# Minibinder replacements at a strand edge of KdsC

The binder covers an exposed strand edge, the neighbouring helix face and the surrounding loops of KdsC, a 3-deoxy-D-manno-octulosonate 8-phosphate phosphatase from Acidobacteriota. The third strand of this 63-residue minibinder pairs with the target strand through backbone hydrogen bonds. All structures and outcomes here are computed, and none is measured at the bench.

Target sequence: MDLETRARQIKVVATDVDGVLTDGRLHYPVEGGLHCKAFHVRDGAAIKWLQTQSIPVAFITGLSSASVSQRAQDLEITDCFMGIRDKTKSIEDLLHKYQCTWENIAYLGDDLQDLPVLQRVGLAACPADACAEVRSNVHQVFPELGGSGVLRTLAELILKAQGSWDTVVKRYDVKA

Starting binder: MRVTEKTLREMADILDRRYAPVYLRVEKIEQSDTDPALFKVLSRNVRTGKTTQFYFYFYEFVQ

Backbone model:
């Protein structure tokens, strides 16, 4: 099955956070344990675009992080799963909620804990700096590094394959 | 395995302390019907008044 056909079937986008939406670095504050994370603004725009086309976006992370919760709130993401040990459980909850199948899920991951999900979803993808095991087990390795807008690239692929990209572009008075 | 109401309040207190720096306070917490380690949490941002739903996994309170 080719990449465009896979992208056409997507109903839900799910993503790891660290190393995908961020560059994977943890910024330790001098006085205590809250990490700061840097998110890319183009991924934020892309999430909103997917939402306008009725494609929910889910965050799935093994860490519980105040930065992730604030990002999810800012983007009006309601499917934010934190503290998960087995990420396939979060995907199963999404399948139930949205009445869809594994073939309807696009997933971005970057490291070994993402493999159980990446091996089952309809569209598996990763950033260019994902670990070797992930890069050899996805449908698409994108050229962006983690934290450098990789979800934006996935979103454009999906929206173009579904014929929705022109609708997104028209909002900004740009000829497709 | 259903947790008690006392345990739900303990979980809410943990989340309130953890997320206070980003102004989130738990308004409602309920255990998933299908995954006993999963908790659906409705939080309010006390600065903006907006609510957001989160899913938190708590393995240590279940069995």

Each step modifies the template, meaning the best design so far, and is compared with it.

## Step 1: p.Tyr59Phe

Binder loop residue Tyr59 rests against target Arg85 and hydrogen-bonds to its backbone. Per the model, p.Tyr59Phe probably impairs recognition of the target. No reliable pose emerges. Phenylalanine lacks only the hydroxyl, suggesting that this group anchors the loop. The template stays.

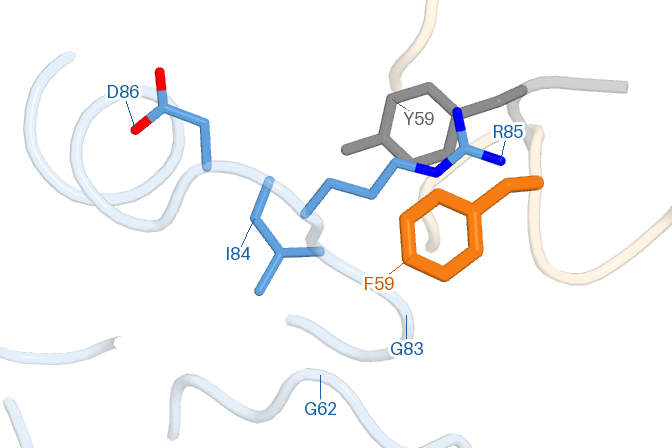
Replacement p.Tyr59Phe, overlaid on the template's pose, with the old side chain gray, the new one orange and target residues, including Ile84 and Arg85, blue. In every panel, a dashed line is a polar contact in that particular model; the text counts only contacts that most of the models share.

## Step 2: p.Tyr19Met + p.Phe56Gln

Tyr19, in the binder's helix, contacts target Ser65, Ala66 and Ser69 and hydrogen-bonds to the Ser65 backbone. Phe56, in its third strand, touches target Met82.

The pair is annotated as a probable gain in predicted binding and enters the template. Met19 keeps the packing without the hydrogen bond, while Gln56 keeps target Met82 and bonds to target Ser64. Nearby contacts shift, and binder Thr52 loses its bond to target Gln73. The new polar contact or methionine's flexibility may help, but neither replacement is isolated.

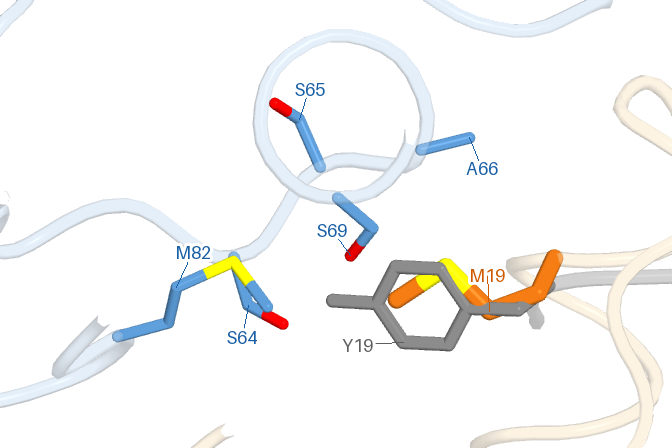
Replacement p.Tyr19Met beside target Ser65, Ala66 and Ser69.

## Step 3: p.Asp35Glu + p.Tyr59Met

In the binder's loops, Asp35 has no stable target contact, while Tyr59 engages target Arg85. If both replacements are applied, binding is expected to drop sharply. The variant cannot be placed confidently and is set aside. Step 1 points to the lost tyrosine, though Glu35 may contribute.

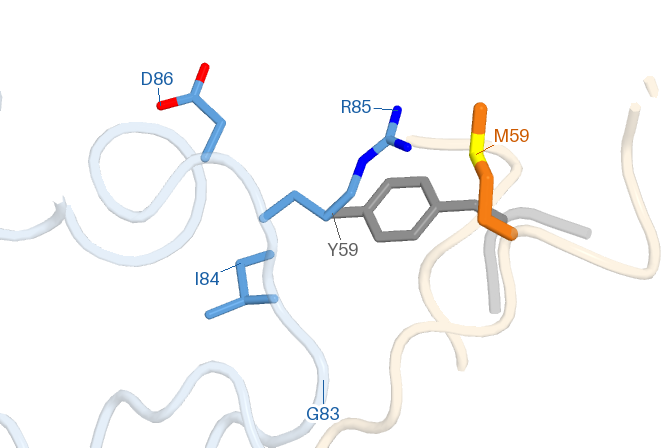
Replacement p.Tyr59Met near target Gly83, Ile84 and Arg85.

## Step 4: p.Thr52Phe

Thr52, in the binder's third strand, touches only target Gln73. Relative to the template, p.Thr52Phe strengthens the predicted association and is carried forward. The ring reaches target Ser69, Ala72, Gln73 and Cys80. It probably fills the space between helix and strand, outweighing contacts lost by binder Leu24 and Gln53.

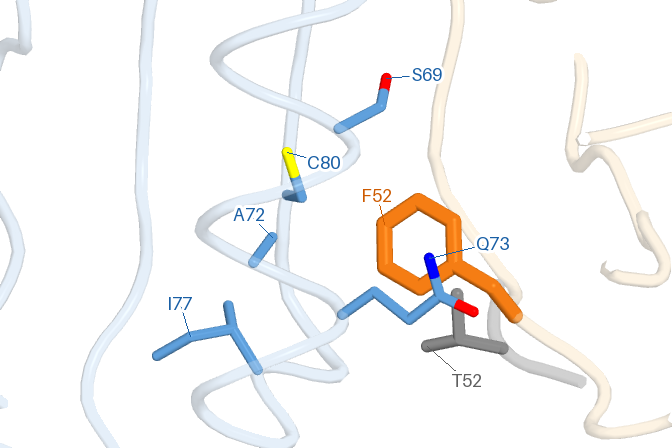
Replacement p.Thr52Phe among target Ser69, Ala72, Gln73 and Cys80.

## Step 5: p.Phe54Trp

Further along that binder strand, Phe54 lies against target Cys80 and Met82. Per the model, p.Phe54Trp probably leaves recognition intact. Tryptophan meets the same partners, so its extra bulk apparently adds nothing. The template keeps Phe54.

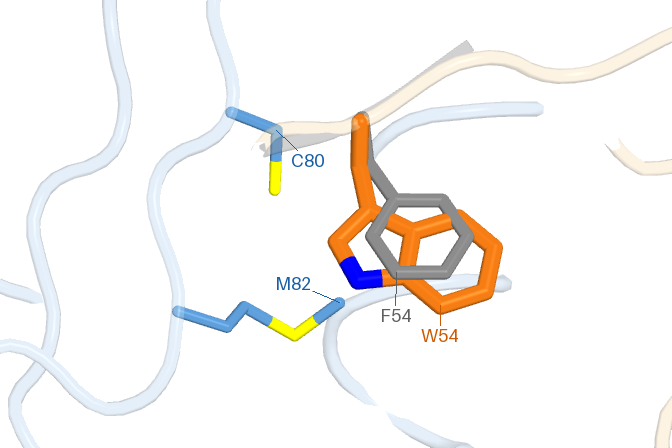
Replacement p.Phe54Trp beside target Cys80 and Met82.

## Step 6: p.Tyr55Gln + p.Tyr59Arg

Binder Tyr55 pairs its backbone with target Cys80 and Met82 and contacts target Cys80 and Phe81. Binder Tyr59 touches target Ile84 and Arg85, bonding to the latter's backbone.

The computed annotation is probably a much worse binder, and the template stands. Gln55 preserves the strand pairing and the Phe81 contact. Arg59 loses the hydrogen bond and brings positive charge close to target Arg85. Repulsion is a plausible cause, although the replacements' effects cannot be separated.

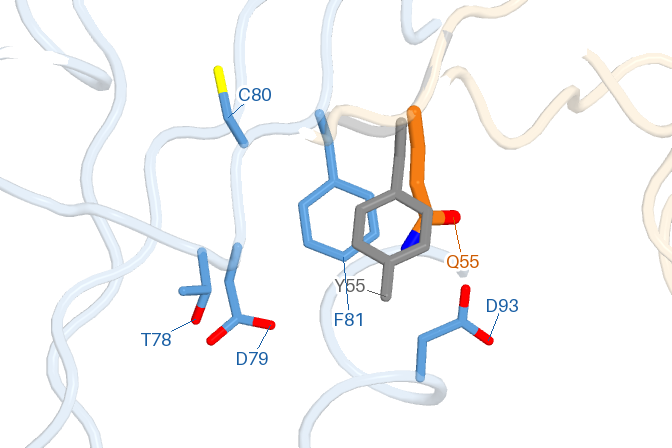
Replacement p.Tyr55Gln near target Asp79, Cys80 and Phe81.

## Step 7: p.Val22Ala + p.Gln56Val

Binder loop residue Val22 contacts target Ala66 and Gln70, while binder Gln56 bonds to target Ser64 and the Met82 backbone. With both replacements applied, predicted binding goes down, so neither is kept. Ala22 retains its partners and adds a backbone bond to target Gln73. Val56 loses its hydrogen bonds, and binder Met19 shifts from the target helix toward target Met82. Either disturbance could explain the decline.

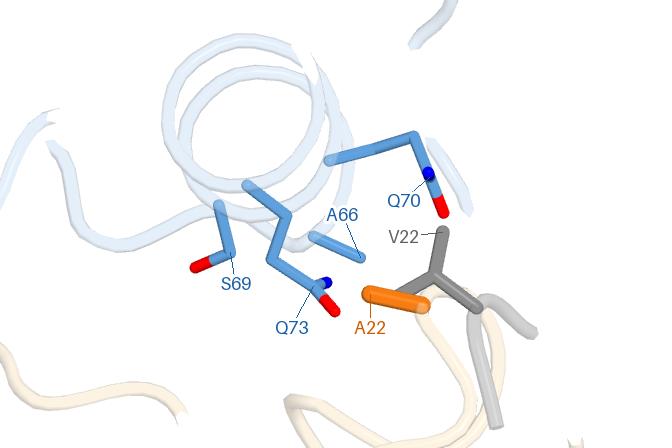
Replacement p.Val22Ala beside target Ala66, Gln70 and Gln73.

## Step 8: p.Lys50Thr

Lys50, in the binder's third strand, has no lasting target contact. Relative to the template, p.Lys50Thr does not appreciably alter the modelled association. Threonine only grazes target Gln73, consistent with a peripheral position. Lys50 stays.

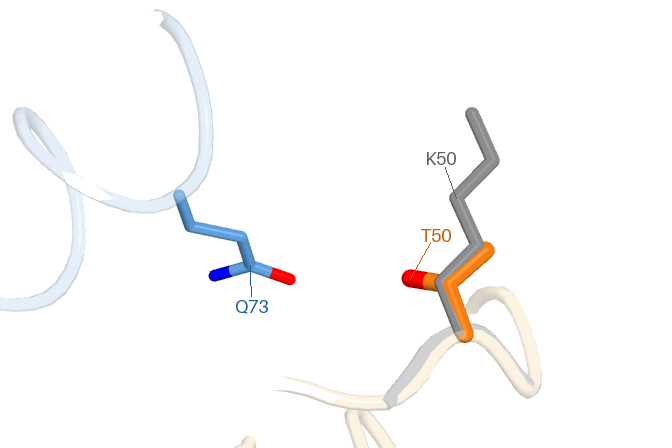
Replacement p.Lys50Thr near target Gln73.

## Step 9: p.Leu38Gln

Leu38, in the binder's second strand, just brushes target Asp93. Per the model, p.Leu38Gln probably enhances recognition, and it joins the template. Gln38 hydrogen-bonds to that aspartate, and binder Tyr57 gains contact with target Phe81. An amide likely suits the carboxylate better than a hydrocarbon does.

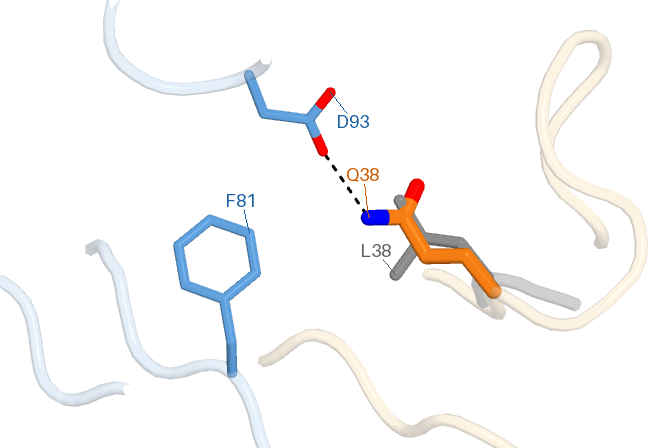
Replacement p.Leu38Gln beside target Phe81 and Asp93.

## Step 10: p.Phe54Trp

With Gln38 in the template, binder Phe54 still touches target Cys80 and Met82. The computed annotation for p.Phe54Trp is probably a neutral change. Again the larger ring finds no new partner, and Phe54 remains.

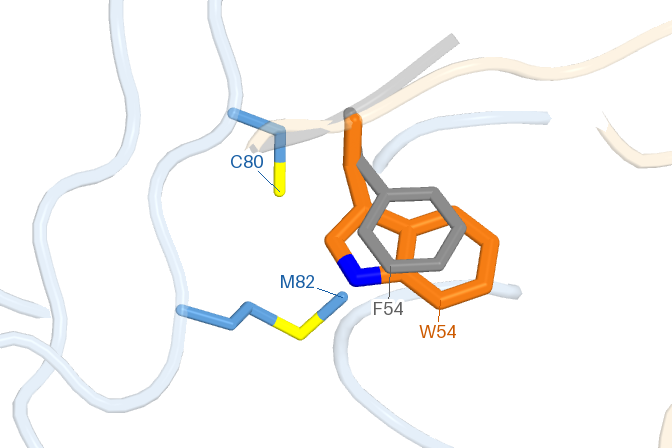
Replacement p.Phe54Trp with target Cys80 and Met82.

## Step 11: p.Phe52Thr

Binder Phe52 spans target Ser69, Ala72, Gln73 and Cys80. If threonine is restored, binding is predicted to fall. Thr52 reaches only target Gln73, and renewed contact between binder Gln53 and target Thr78 apparently cannot compensate. This agrees with step 4, and Phe52 stays.

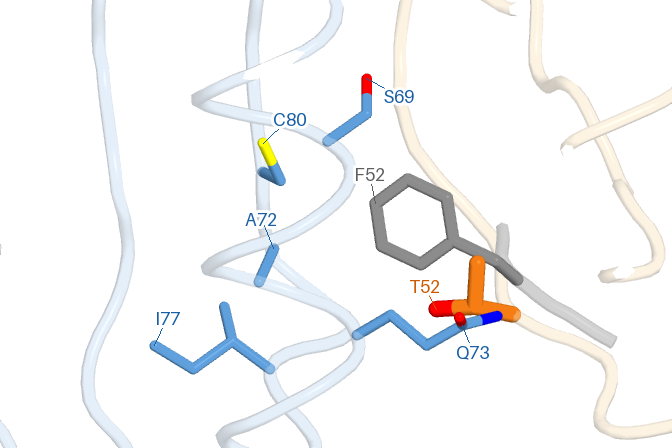
Replacement p.Phe52Thr among target Ser69, Ala72, Gln73 and Cys80.

## Step 12: p.Phe52Met + p.Phe54Gly

Binder Phe52 bridges the target's helix and strand, while binder Phe54 covers target Cys80 and Met82. Relative to the template, the pair greatly weakens the predicted association and is dropped. Met52 loses target Ala72, and Gly54 scarcely reaches the target. Removing both rings probably hollows out the interface, and glycine may also loosen the strand.

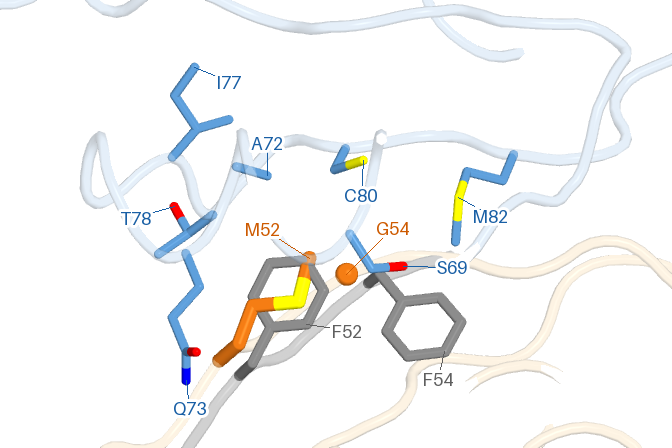
Replacements p.Phe52Met + p.Phe54Gly facing target Ala72, Gln73, Cys80 and Met82.

## Step 13: p.Leu24Val

Leu24, in the binder's first strand, lightly touches target Ser69 and Gln73. Per the model, p.Leu24Val probably impairs recognition. Valine makes no steady contact, and binder Val22, Asn45 and Phe52 lose their links to target Gln70, Gln73 and Cys80, respectively. Leucine may hold these neighbours in position, and it is retained.

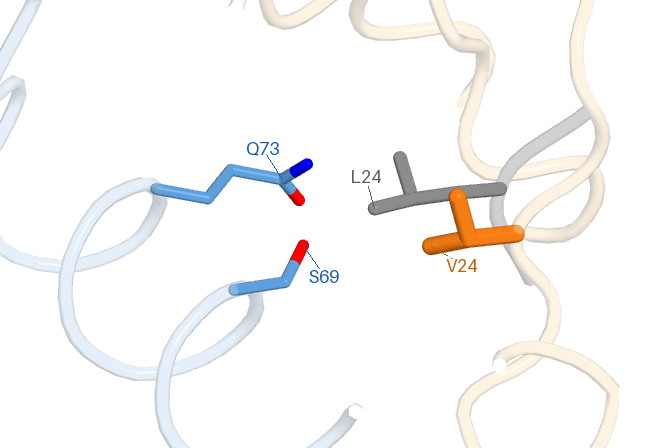
Replacement p.Leu24Val near target Ser69 and Gln73.

## Step 14: p.Tyr55Phe

Binder Tyr55 pairs with the target strand and leans on target Phe81. The replacement is annotated as probably neutral for predicted binding. Phenylalanine preserves both interactions, so this hydroxyl appears dispensable. The template is unchanged.

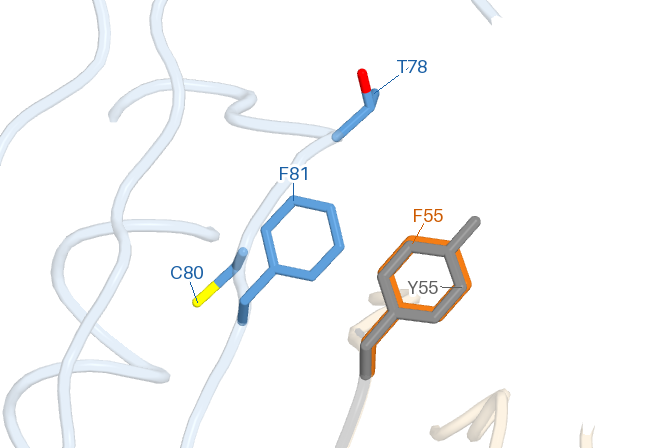
Replacement p.Tyr55Phe beside target Cys80 and Phe81.

## Step 15: p.Met19Tyr + p.Tyr59Trp

Binder Met19 contacts target Ser65, Ala66 and Ser69, and binder Tyr59 engages target Ile84 and Arg85. If both are replaced, binding is expected to fall steeply, so the template holds. Tyr19 trades target Ser65 for Met82. Trp59 loses target Ile84 and bonds to the backbone of target Gly83 instead of Arg85. Steps 1 and 2 suggest that either replacement could contribute.

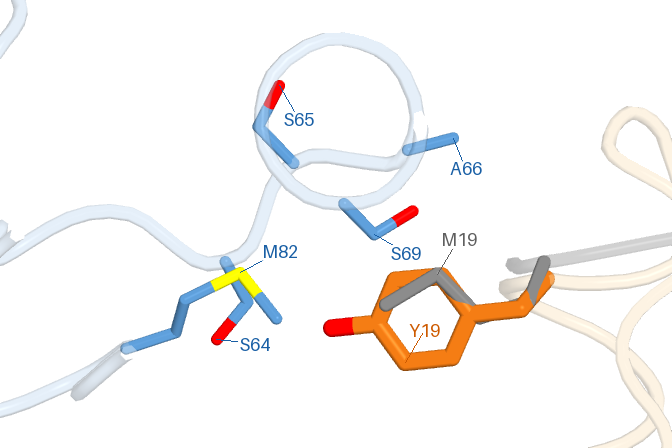
Replacement p.Met19Tyr near target Ser65, Ala66, Ser69 and Met82.

## Step 16: p.Tyr55Met + p.Tyr57Met

Both binder tyrosines pair with the target strand and touch target Phe81, with Tyr57 also covering target Gly83 and Ile84. Relative to the template, the replacements greatly weaken the modelled association and are not kept. Backbone pairing survives, but Met57 loses target Phe81. Flat rings may fit better here, though the contacts hardly explain so large a drop.

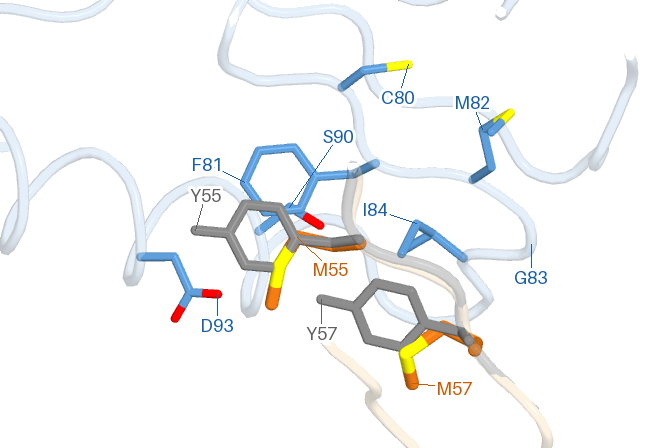
Replacements p.Tyr55Met + p.Tyr57Met along target Phe81, Met82, Gly83 and Ile84.

## The resulting design

The best design carries p.Tyr19Met + p.Leu38Gln + p.Thr52Phe + p.Phe56Gln. It ranks far above the start in the predictions, with a confidently modelled interface.

Final binder: MRVTEKTLREMADILDRRMAPVYLRVEKIEQSDTDPAQFKVLSRNVRTGKTFQFYQYFYEFVQ

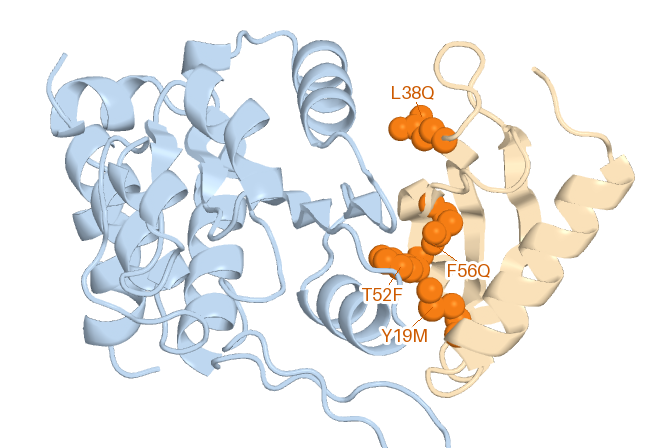
The final complex, with the target pale blue, the binder pale orange and side chains that differ from the start as orange spheres.

## What this target wants

The predictions favor an aromatic-rich binder strand, paired with target Cys80 and Met82 through the backbones of Tyr55 and Tyr57. Binder Phe52 fills the gap beside the target helix. Position 54 accepts phenylalanine or tryptophan, and position 55 tyrosine or phenylalanine.

Around this core, they favor binder Tyr59 bonding to the target Arg85 backbone, Gln38 meeting target Asp93, and Leu24 as a likely support. Binder Met19 and Gln56 are favored as a pair. Binder Arg18 and Asn45 bond to target Ser64 and Gln73, respectively, but are untested.

The predictions argue against removing the hydroxyl at binder position 59 or shrinking positions 24 and 52. Less directly, the combined replacements warn against positive charge beside target Arg85, glycine at binder position 54, and removing the rings at 55 and 57 together.